The target is phosphoribosylformylglycinamidine synthase subunit PurQ from Chelativorans sp.

Target sequence: MKSAVIQLPGLNRDRDMIAALTKISGQAPVTVWQTETELPEVDLIVIPGGFSYGDYLRCGAIAARMPVMKAVAEKAAKGVLVIGVCNGFQILLEAGLLPGALMRNASLKFVCREVKLQVANANTAFTRAYAPGQIIRCPVAHHDGNFFAAPETLARIEGEGQVAFRYAEGTNPNGSINDIAGIVNGAGNVLGLMPHPENLVEAAHGGTDGRALFESVLGRAA

Starting binder sequence: GEYTKENVKKVLREFAELLRKNQDRAKDPEFREYAKRFYKRLIAKYLAGEDNDEEYFRKNPELTYFVDQSVESILDMIAKHPEEVLEFKEEELQ

Folding the sequences together gives this model.
């Protein structure tokens, strides 16, 4: 599986994503800098997270307008698989590739801990290697992870099976509406999620619950 | 201190200054370890309100990991794209 990881100064959580993609697919991703206007032929584009410049709303809006994001949007429109994690999820929302918005955590605090997720839809390109309704562990680290959508948008997201992951067992860390932790777009080829599956892909991480997300994508691209 | 836009801007301003002054040391292991300690001290002081940064991060190992990996990443980017990374401007944090 050929993959690309988008790089810009605010996406400084890319090292774990590159390691996970290399280990699981056997092929290192191509890194693509923010000013690039074209992407190589790849099966998957990943926008990693970042403990970036600290203003996710403004940072995400600026990043969403970088030349590389126009190329990402073009590839997504042609059905290329795209994943945005944490800050990358914010960027996908700001770029209009996913519905809804991320707001400040309900506690008004930065959170950094392990949460429980339920696989709310195991029939997506990103979830088919999980069992339906499977509960997984996954770490989060964010201040602006509170997912919100207007009532009509939320009804569509829920009614069309666009919720891929929900926080489970009372572990919602940020106040996201309906415990939504990750969503796909209407076409099913763009995923955004707040938790970091790349930090649970090998035993050294303390578990492998994030691995099946990457295996789902690998099986789709093959 | 607390986790506000103004305090985050202060932390990033001071960290960016360190990186600019030391961009030729982006691959130097000693500088990379210093940069991690410097950034964590700023986070503890201005974002967490903690005078003892070492104790604060010892009690928060997952945060320590994420911060350390973030510093490693930005230093790698400086090594590859020094002109673009080091031209970060505070107005872009709006």
């Amino acid at each position: 599986m050929k993959s690309a990881v988008i790089q810009l100064p605010g996406l400084n959580r890319d090292r774990d994503m590159i390691a996970a993609l290399t280990k699981i697919s056997g092929q290192a991703p191509v890194t693509v800098w923010q000013t690039e206007t074209e992407l190589p032929e790849v099966d998957l584009i990943v926008i990693p997270g970042g403990f970036s410049y600290g203003d996710y709303l403004r940072c995400g809006a600026i990043a969403a307008r970088m030349p590389v994001m126009k190329a990402v949007a073009e590839k997504a429109a042609k059905g290329v698989l795209v994943i945005g994690v944490c800050n990358g999820f914010q960027i996908l929302l700001e770029a209009g590739l996913l519905p809804g918005a991320l707001m400040r955590n309900a506690s008004l605090k930065f959170v950094c801990r392990e949460v429980k997720l339920q696989v709310a839809n195991a029939n997506t390109a990103f979830t088919r290697a999980y069992a339906p309704g499977q509960i997984i562990r996954c770490p989060v680290a964010h201040h602006d992870g509170n997912f919100f959508a207007a009532p009509e948008t939320l009804a569509r997201i829920e009614g069309e099976g666009q919720v891929a992951f929900r926080y489970a067992e009372g572990t919602n860390p940020n106040g996201s509406i309906n415990d939504i932790a990750g969503i796909v777009n209407g076409a099913g080829n763009v995923l955004g999620l707040m938790p970091h599956p790349e930090n649970l892909v090998e035993a050294a991480h303390g578990g492998t619950d994030g691995r099946a997300l990457f295996e789902s994508v690998l099986g789709r691209a093959a | 201190g607390e986790y506000t836009k103004e305090n985050v801007k202060k932390v990033l301003r001071e960290f960016a200054e360190l990186l600019r002054k030391n961009q030729d040391r982006a691959k130097d292991p000693e500088f990379r370890e210093y940069a991690k300690r410097f950034y964590k001290r700023l986070i503890a002081k201005y974002l967490a309100g903690e005078d003892n940064d070492e104790e604060y991060f010892r009690k928060n190992p997952e945060l320590t990991y994420f911060v350390d990996q973030s510093v490693e990443s930005i230093l790698d980017m400086i090594a590859k794209h020094p002109e673009e990374v080091l031209e970060f401007k505070e107005e872009e944090l709006q």

All structures and effects described here come from computation, not from experiment.

## Variant 1

Problem: What does E62Y, in the binder's helix 4, do to the starting design?

Solution: It is expected to enhance affinity greatly, and this variant becomes the parent sequence. The starting design cannot be placed reliably on the target, whereas Y62 rests against target C112, P139 and N199 and hydrogen bonds to N199. An uncharged ring probably suits this partly nonpolar patch better than a carboxylate, which is costly to remove from water.

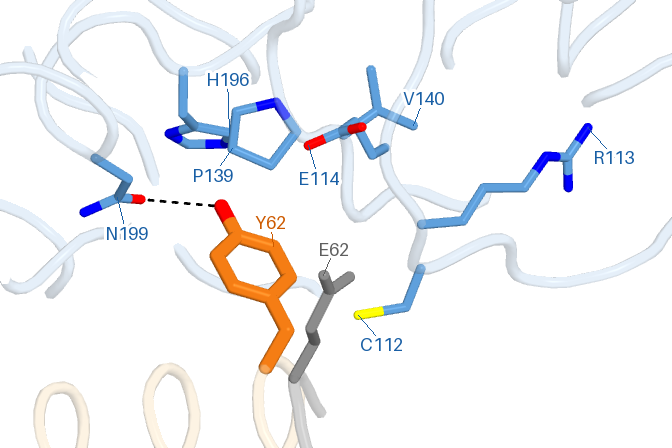
E62Y, with the old side chain gray, the new one orange, and target residues including C112, P139 and N199 blue. These views use one predicted model apiece and draw its polar contacts as dashes; the text follows the consensus of the predictions, so the two can differ.

## Variant 2

Problem: How do Q69D and M77W in helix 4 fare with H81W in the following loop?

Solution: The variant is a poorer predicted binder, so the parent stays. D69 forms salt bridges with target R13 and R15 but approaches the like-charged D16. W77 spreads beyond target L8 and W33 to L11, N12 and D14, while W81 still meets target W33. Repulsion or crowding may outweigh the added contacts, but no swap can be singled out.

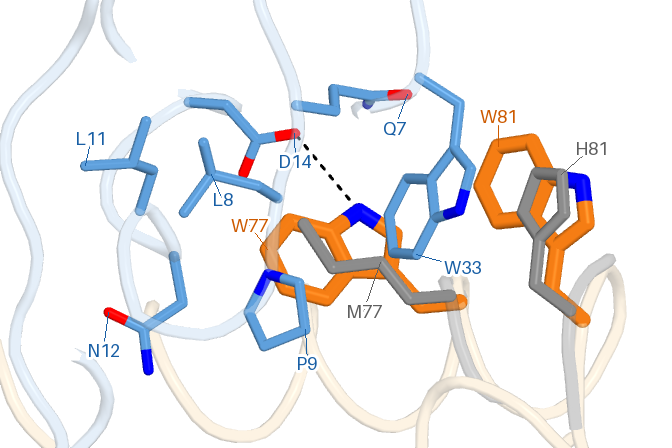
M77W and H81W near target L8, L11, N12, D14 and W33.

## Variant 3

Problem: What follows from reversing a charge in helix 1 with K5E?

Solution: The predicted effect is negative, and the swap is dropped. Neither side chain touches the target consistently. Elsewhere, binder F66 loses target H196 and binder Q94 loses target C59, but other contacts form, leaving the cause unclear.

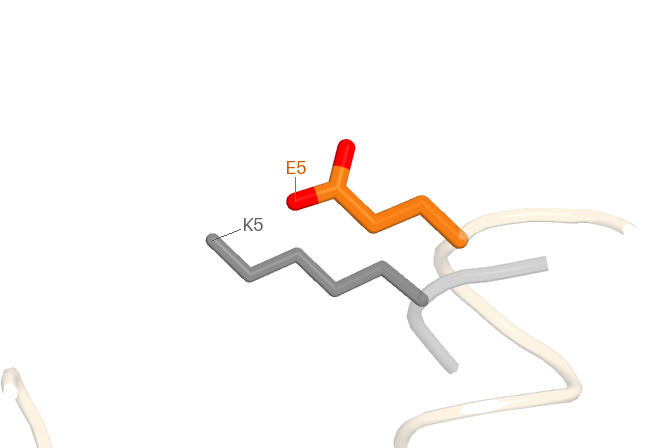
K5E, with no target residue near enough to draw.

## Variant 4

Problem: Does Q69E in helix 4 alter predicted binding?

Solution: Expected affinity is about the same, and the parent is retained. A hydrogen bond to target R15 becomes a salt bridge, but the new charge also lies near target D16. Attraction and repulsion plausibly cancel.

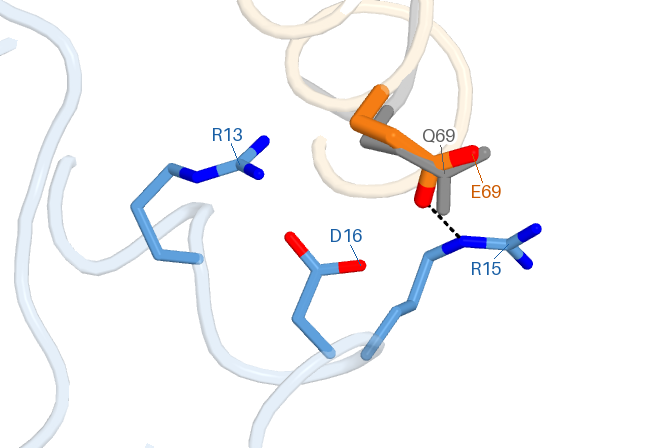
Q69E beside target R13, R15 and D16.

## Variant 5

Problem: What happens when A16L in helix 1 joins E83D and E92L in helix 5?

Solution: The calculation is indifferent, so none is carried forward. Binder positions 16 and 83 make no lasting target contact. Position 92 gives up a salt bridge to target R58 and contact with I62 to lie against target L57 and C59, possibly an even trade.

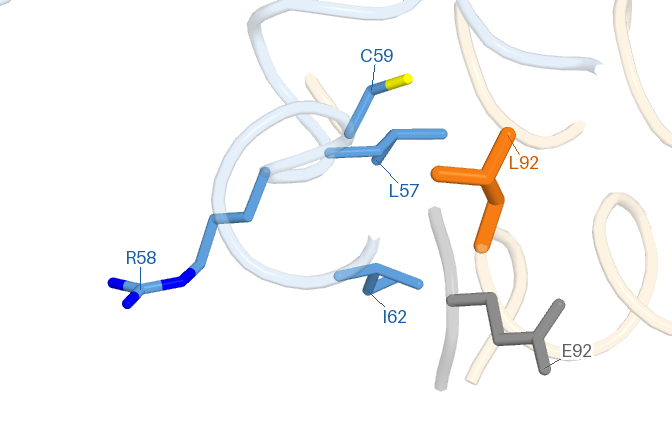
E92L among target L57, R58, C59 and I62.

## Variant 6

Problem: How does the binder respond to L63E in helix 4, with E84D and K89Y in helix 5?

Solution: It is predicted to bind better, and all three swaps enter the parent sequence. E63 leaves target F51 and F110 but adds a hydrogen bond to Y53. The shorter D84 keeps its hydrogen bond to target W33 and loses that to Q34. Y89 hydrogen bonds to the backbone of target P9, where lysine had no steady partner. That added anchor may help, though the swaps are not separated here.

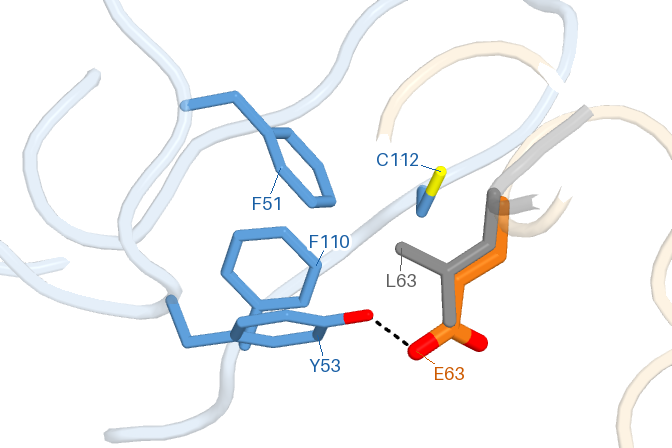
L63E with target F51, Y53, F110 and C112.

## Variant 7

Problem: What is the effect of removing a helix 4 charge with E72L?

Solution: The predicted effect is neutral, leaving the parent in place. Both side chains lean on target R15, and glutamate has no salt bridge to lose, which suggests its charge contributes little.

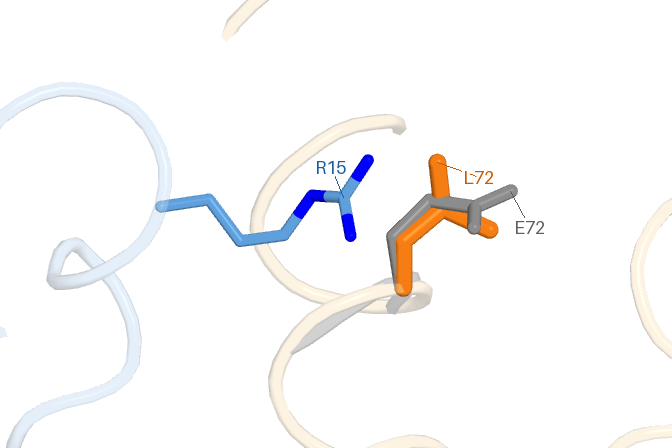
E72L next to target R15.

## Variant 8

Problem: Where does K5E in helix 1, combined with E63P and I74L in helix 4, leave the design?

Solution: The combination is disfavored by the calculation and is discarded. E5 now touches target Y56, but P63 loses the hydrogen bond to target Y53, and L74 loses a faint contact with target N12. Proline lacks a backbone amide hydrogen and may also disturb the helix. Since K5E is unfavorable alone, proline need not be the cause.

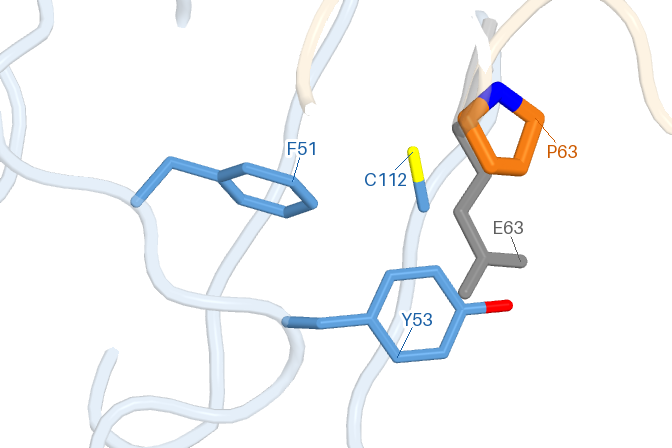
E63P near target F51, Y53 and C112.

## Variant 9

Problem: Suppose K5E comes instead with E63L and Q69R in helix 4. What then?

Solution: This is a comparable predicted binder, and the parent stands. E5 only grazes target Y56, and L63 exchanges the hydrogen bond to target Y53 for packing against F51. R69 pairs with target D16 but sits near the positive R15. This mirrors Q69E: either charge at binder position 69 finds both an attractive and a repulsive neighbor.

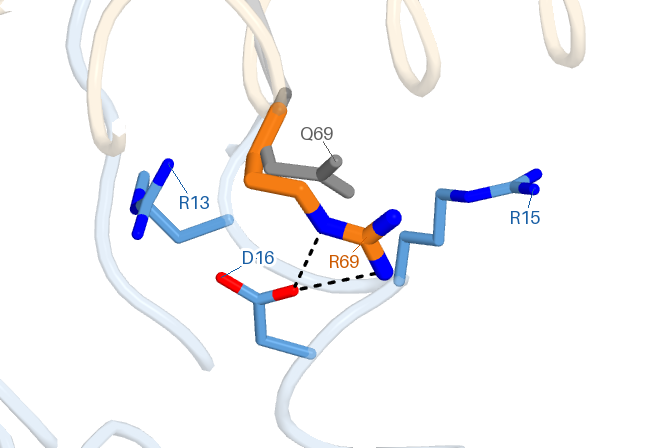
Q69R alongside target R13, R15 and D16.

## Variant 10

Problem: How does E92L in helix 5 behave alone on the current parent?

Solution: The calculation favors it, so it joins the parent sequence. Here E92 merely brushes target I62, while L92 nestles against target L57, C59 and I62. Unlike in variant 5, there is no salt bridge to sacrifice, which may be why covering this hydrophobic patch now pays.

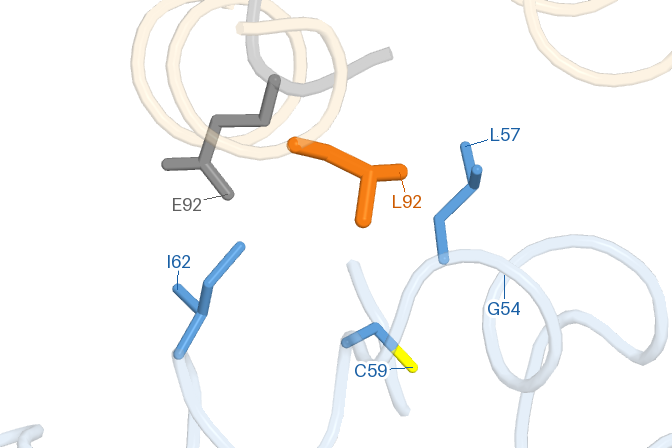
E92L with target G54, L57, C59 and I62.

## Variant 11

Problem: What does H81N do in the loop between helices 4 and 5?

Solution: It is expected to reduce affinity sharply, and H81 stays. Asparagine still touches target W33, but its small amide probably covers the indole less well than a histidine ring. Binder S70 also loses its hydrogen bond to target N12, hinting at a wider shift.

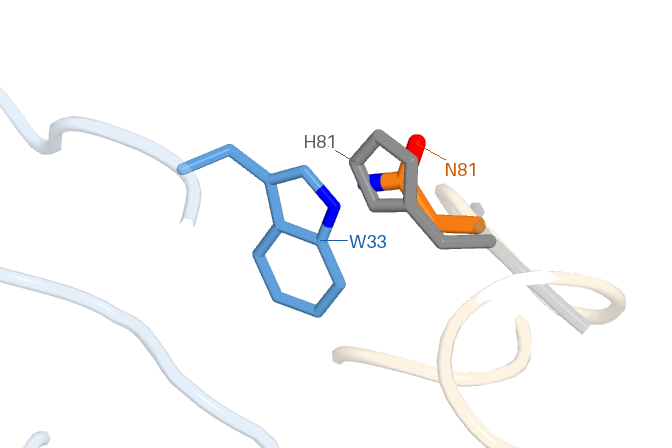
H81N beside target W33.

## Variant 12

Problem: What comes of E63L and F66E in helix 4, plus E91K in helix 5?

Solution: The result is a far poorer predicted binder and is set aside. E66 gains a salt bridge to target R13 and a hydrogen bond to S52 but loses the ring's contact with A141. K91 forfeits the salt bridge to target R65, and L63 trades its bond to target Y53 for contact with F110. Leucine at 63 is tolerated in variant 9, so the other swaps are likelier causes.

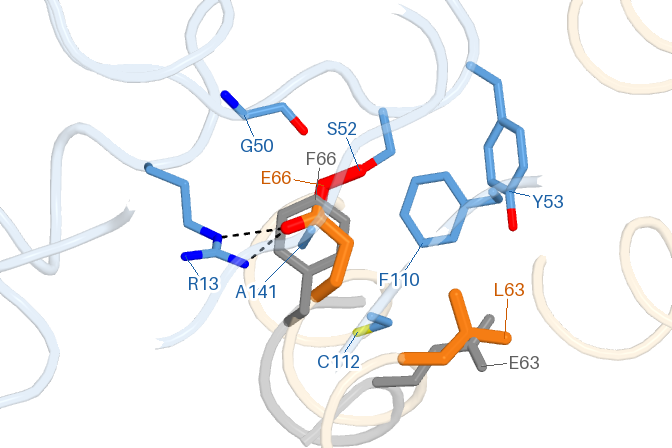
F66E and E63L among target R13, S52, Y53, F110 and A141.

## Variant 13

Problem: With L92 now in the binder, how does E72L in helix 4 fare?

Solution: Predicted binding again hardly moves, and the parent keeps E72. Either residue lies against target R15, supporting the idea that this contact needs no charge.

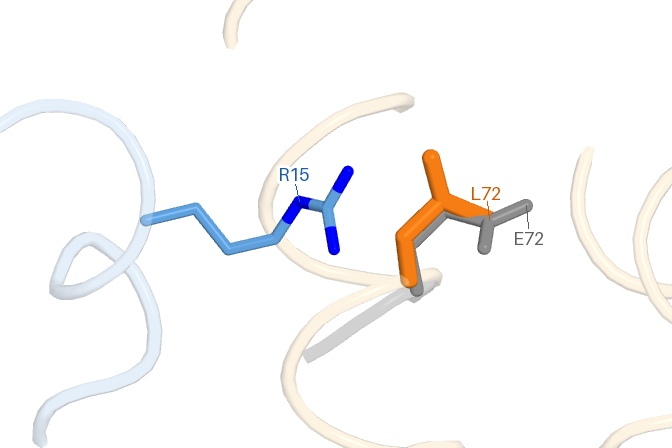
E72L and target R15.

## Variant 14

Problem: Does the helix 4 charge reversal E63R matter?

Solution: It is predicted to bind about as well and is not adopted. R63 contacts target C112 in place of the hydrogen bond to Y53. That bond therefore seems dispensable, or is offset by new ones from binder Y39 and N60 to the target backbone.

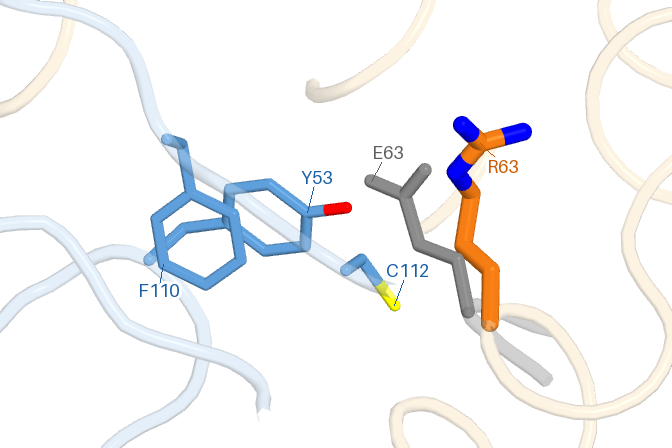
E63R near target Y53, F110 and C112.

## Variant 15

Problem: What if S73N puts a longer polar side chain on helix 4?

Solution: The swap is disfavored by the calculation, so serine remains. N73 keeps the hydrogen bond to target D14 and adds one to the L11 backbone, but no longer touches R15. Binder Q69 and E72 also lose their interactions with target R15, suggesting that the larger residue unsettles this snug arrangement.

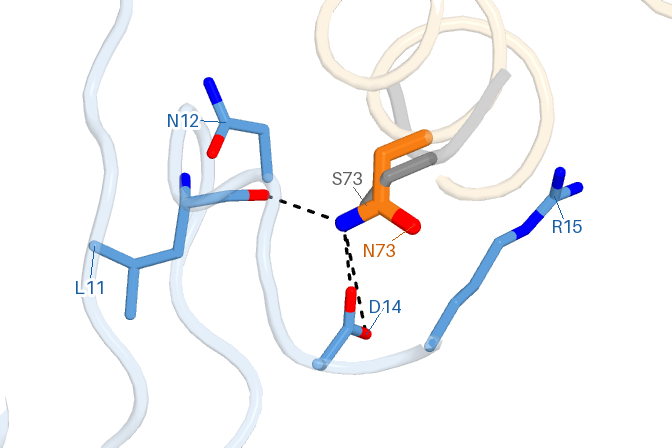
S73N amid target L11, N12, D14 and R15.

## Variant 16

Problem: How do S70K and I74V in helix 4 combine with E91R in helix 5?

Solution: Together they are expected to reduce affinity, and the parent is unchanged. K70 reaches target F51 but loses serine's hydrogen bond to N12. The smaller V74 withdraws from target P9, and R91 cannot keep the salt bridge to target R65. Any of these losses could contribute.

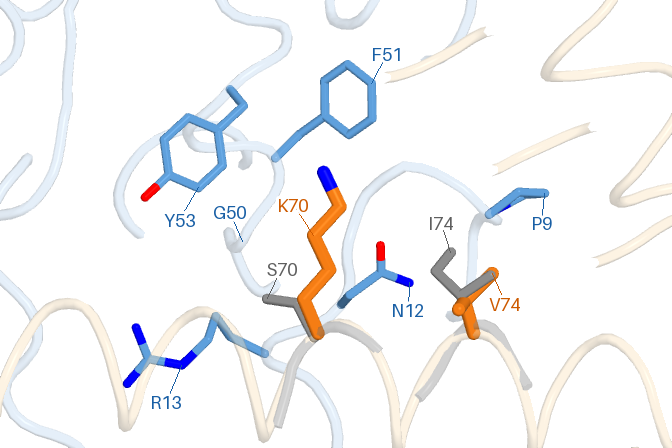
S70K and I74V near target P9, N12 and F51.

## Variant 17

Problem: What does an aromatic ring, introduced by I74Y, do on helix 4?

Solution: The variant is predicted to bind worse and is not kept. Y74 hydrogen bonds to target N12 and meets F51, but gives up isoleucine's contact with P9. Binder S73 also separates from target R15. The site may fit isoleucine's compact shape better than a long ring.

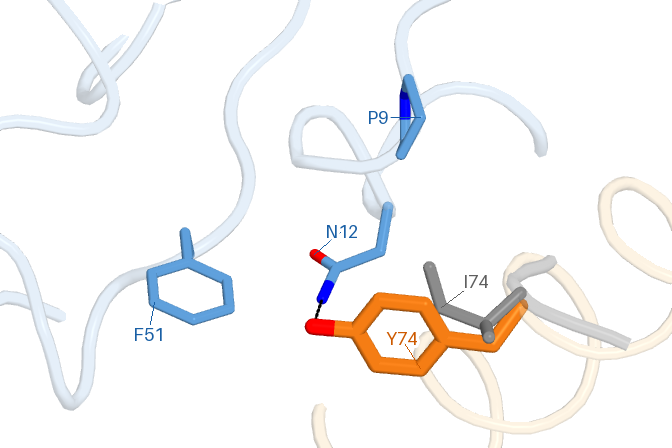
I74Y with target P9, N12 and F51.

## Variant 18

Problem: What is the joint effect of V67L, D76E and M77V, all in helix 4?

Solution: The predicted effect is strongly negative, and all are dropped. L67 presses closer to target Y53. E76 retains the salt bridge to target R15 but comes near the acidic D14, and V77 keeps target W33 while losing L8. Repulsion, shorter reach and valine's low helix propensity are all possible causes.

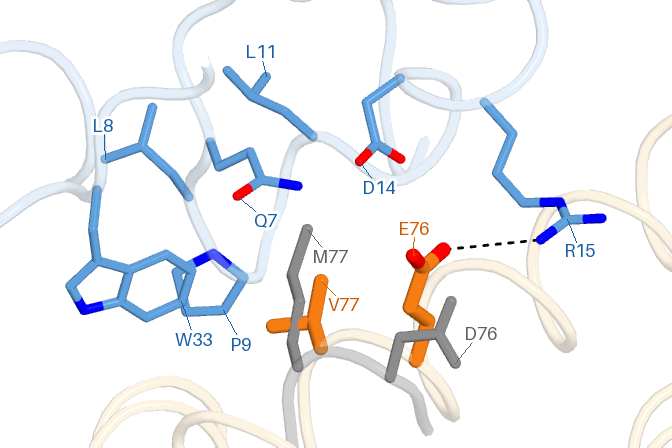
M77V and D76E near target L8, D14, R15 and W33.

## Variant 19

Problem: How do K10R in helix 1, Y39M in helix 2 and Y62L in helix 4 compare with the parent?

Solution: They give a better predicted binder, which becomes the parent sequence. Position 10 has no stable target contact before or after, and M39 loses a marginal one with target Y53. L62 keeps target C112 and P139 and adds R113, while dropping the hydrogen bond to N199, which binder F66 now touches. Nonpolar packing thus seems to matter more at 62 than tyrosine's hydroxyl, although Y62L is not tested alone.

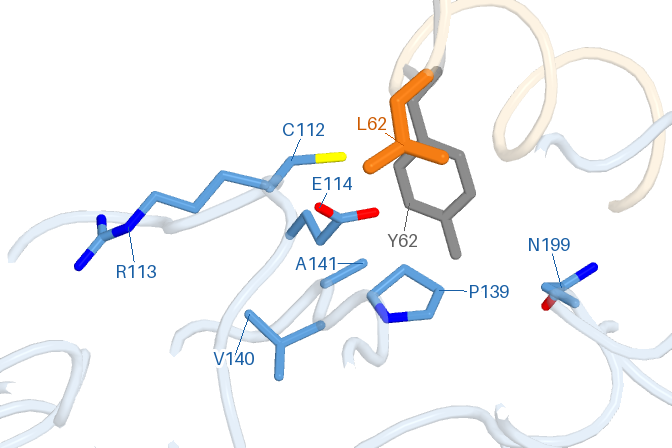
Y62L among target C112, R113, P139 and N199.

## The resulting design

Variant 19 is the best overall and is predicted to bind far better than the start, with a confidently modelled interface. It carries K10R, Y39M, E62L, L63E, E84D, K89Y and E92L.

Final sequence: GEYTKENVKRVLREFAELLRKNQDRAKDPEFREYAKRFMKRLIAKYLAGEDNDEEYFRKNPLETYFVDQSVESILDMIAKHPEDVLEFYEELLQ

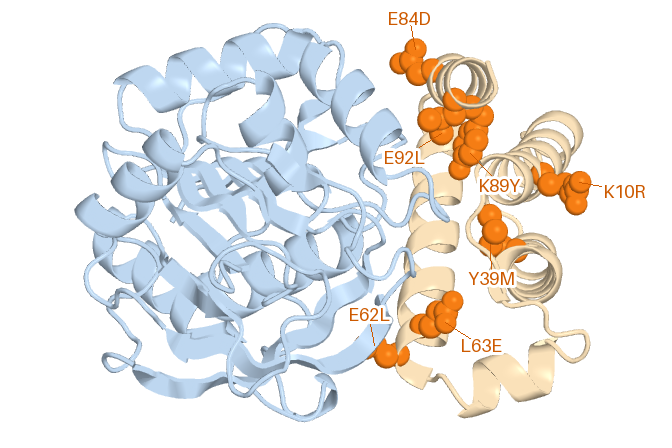
The final complex, with the target pale blue, the binder pale orange, and side chains that differ from the start as orange spheres.

The predictions favor an interface carried mainly by binder helices 4 and 5. The clearest gains come from replacing glutamate with hydrophobic side chains: tyrosine or leucine at 62 against target C112 and P139, and leucine at 92 near target C59. They also favor keeping H81 against target W33, and a small S73 and compact I74 by target N12. Combined swaps suggest, less firmly, an aromatic F66, a hydrogen-bonding S70, a long nonpolar M77, and acidic D76 and E91 facing target R15 and R65, respectively.

Binder positions 63 and 72 tolerate varied chemistry, and neither charge shows an advantage at 69. The calculations argue against K5E, asparagine at 81, extra bulk at 73 or 74, and probably acids close to target D14. New hydrogen bonds or salt bridges often fail to improve predicted affinity when they displace existing packing.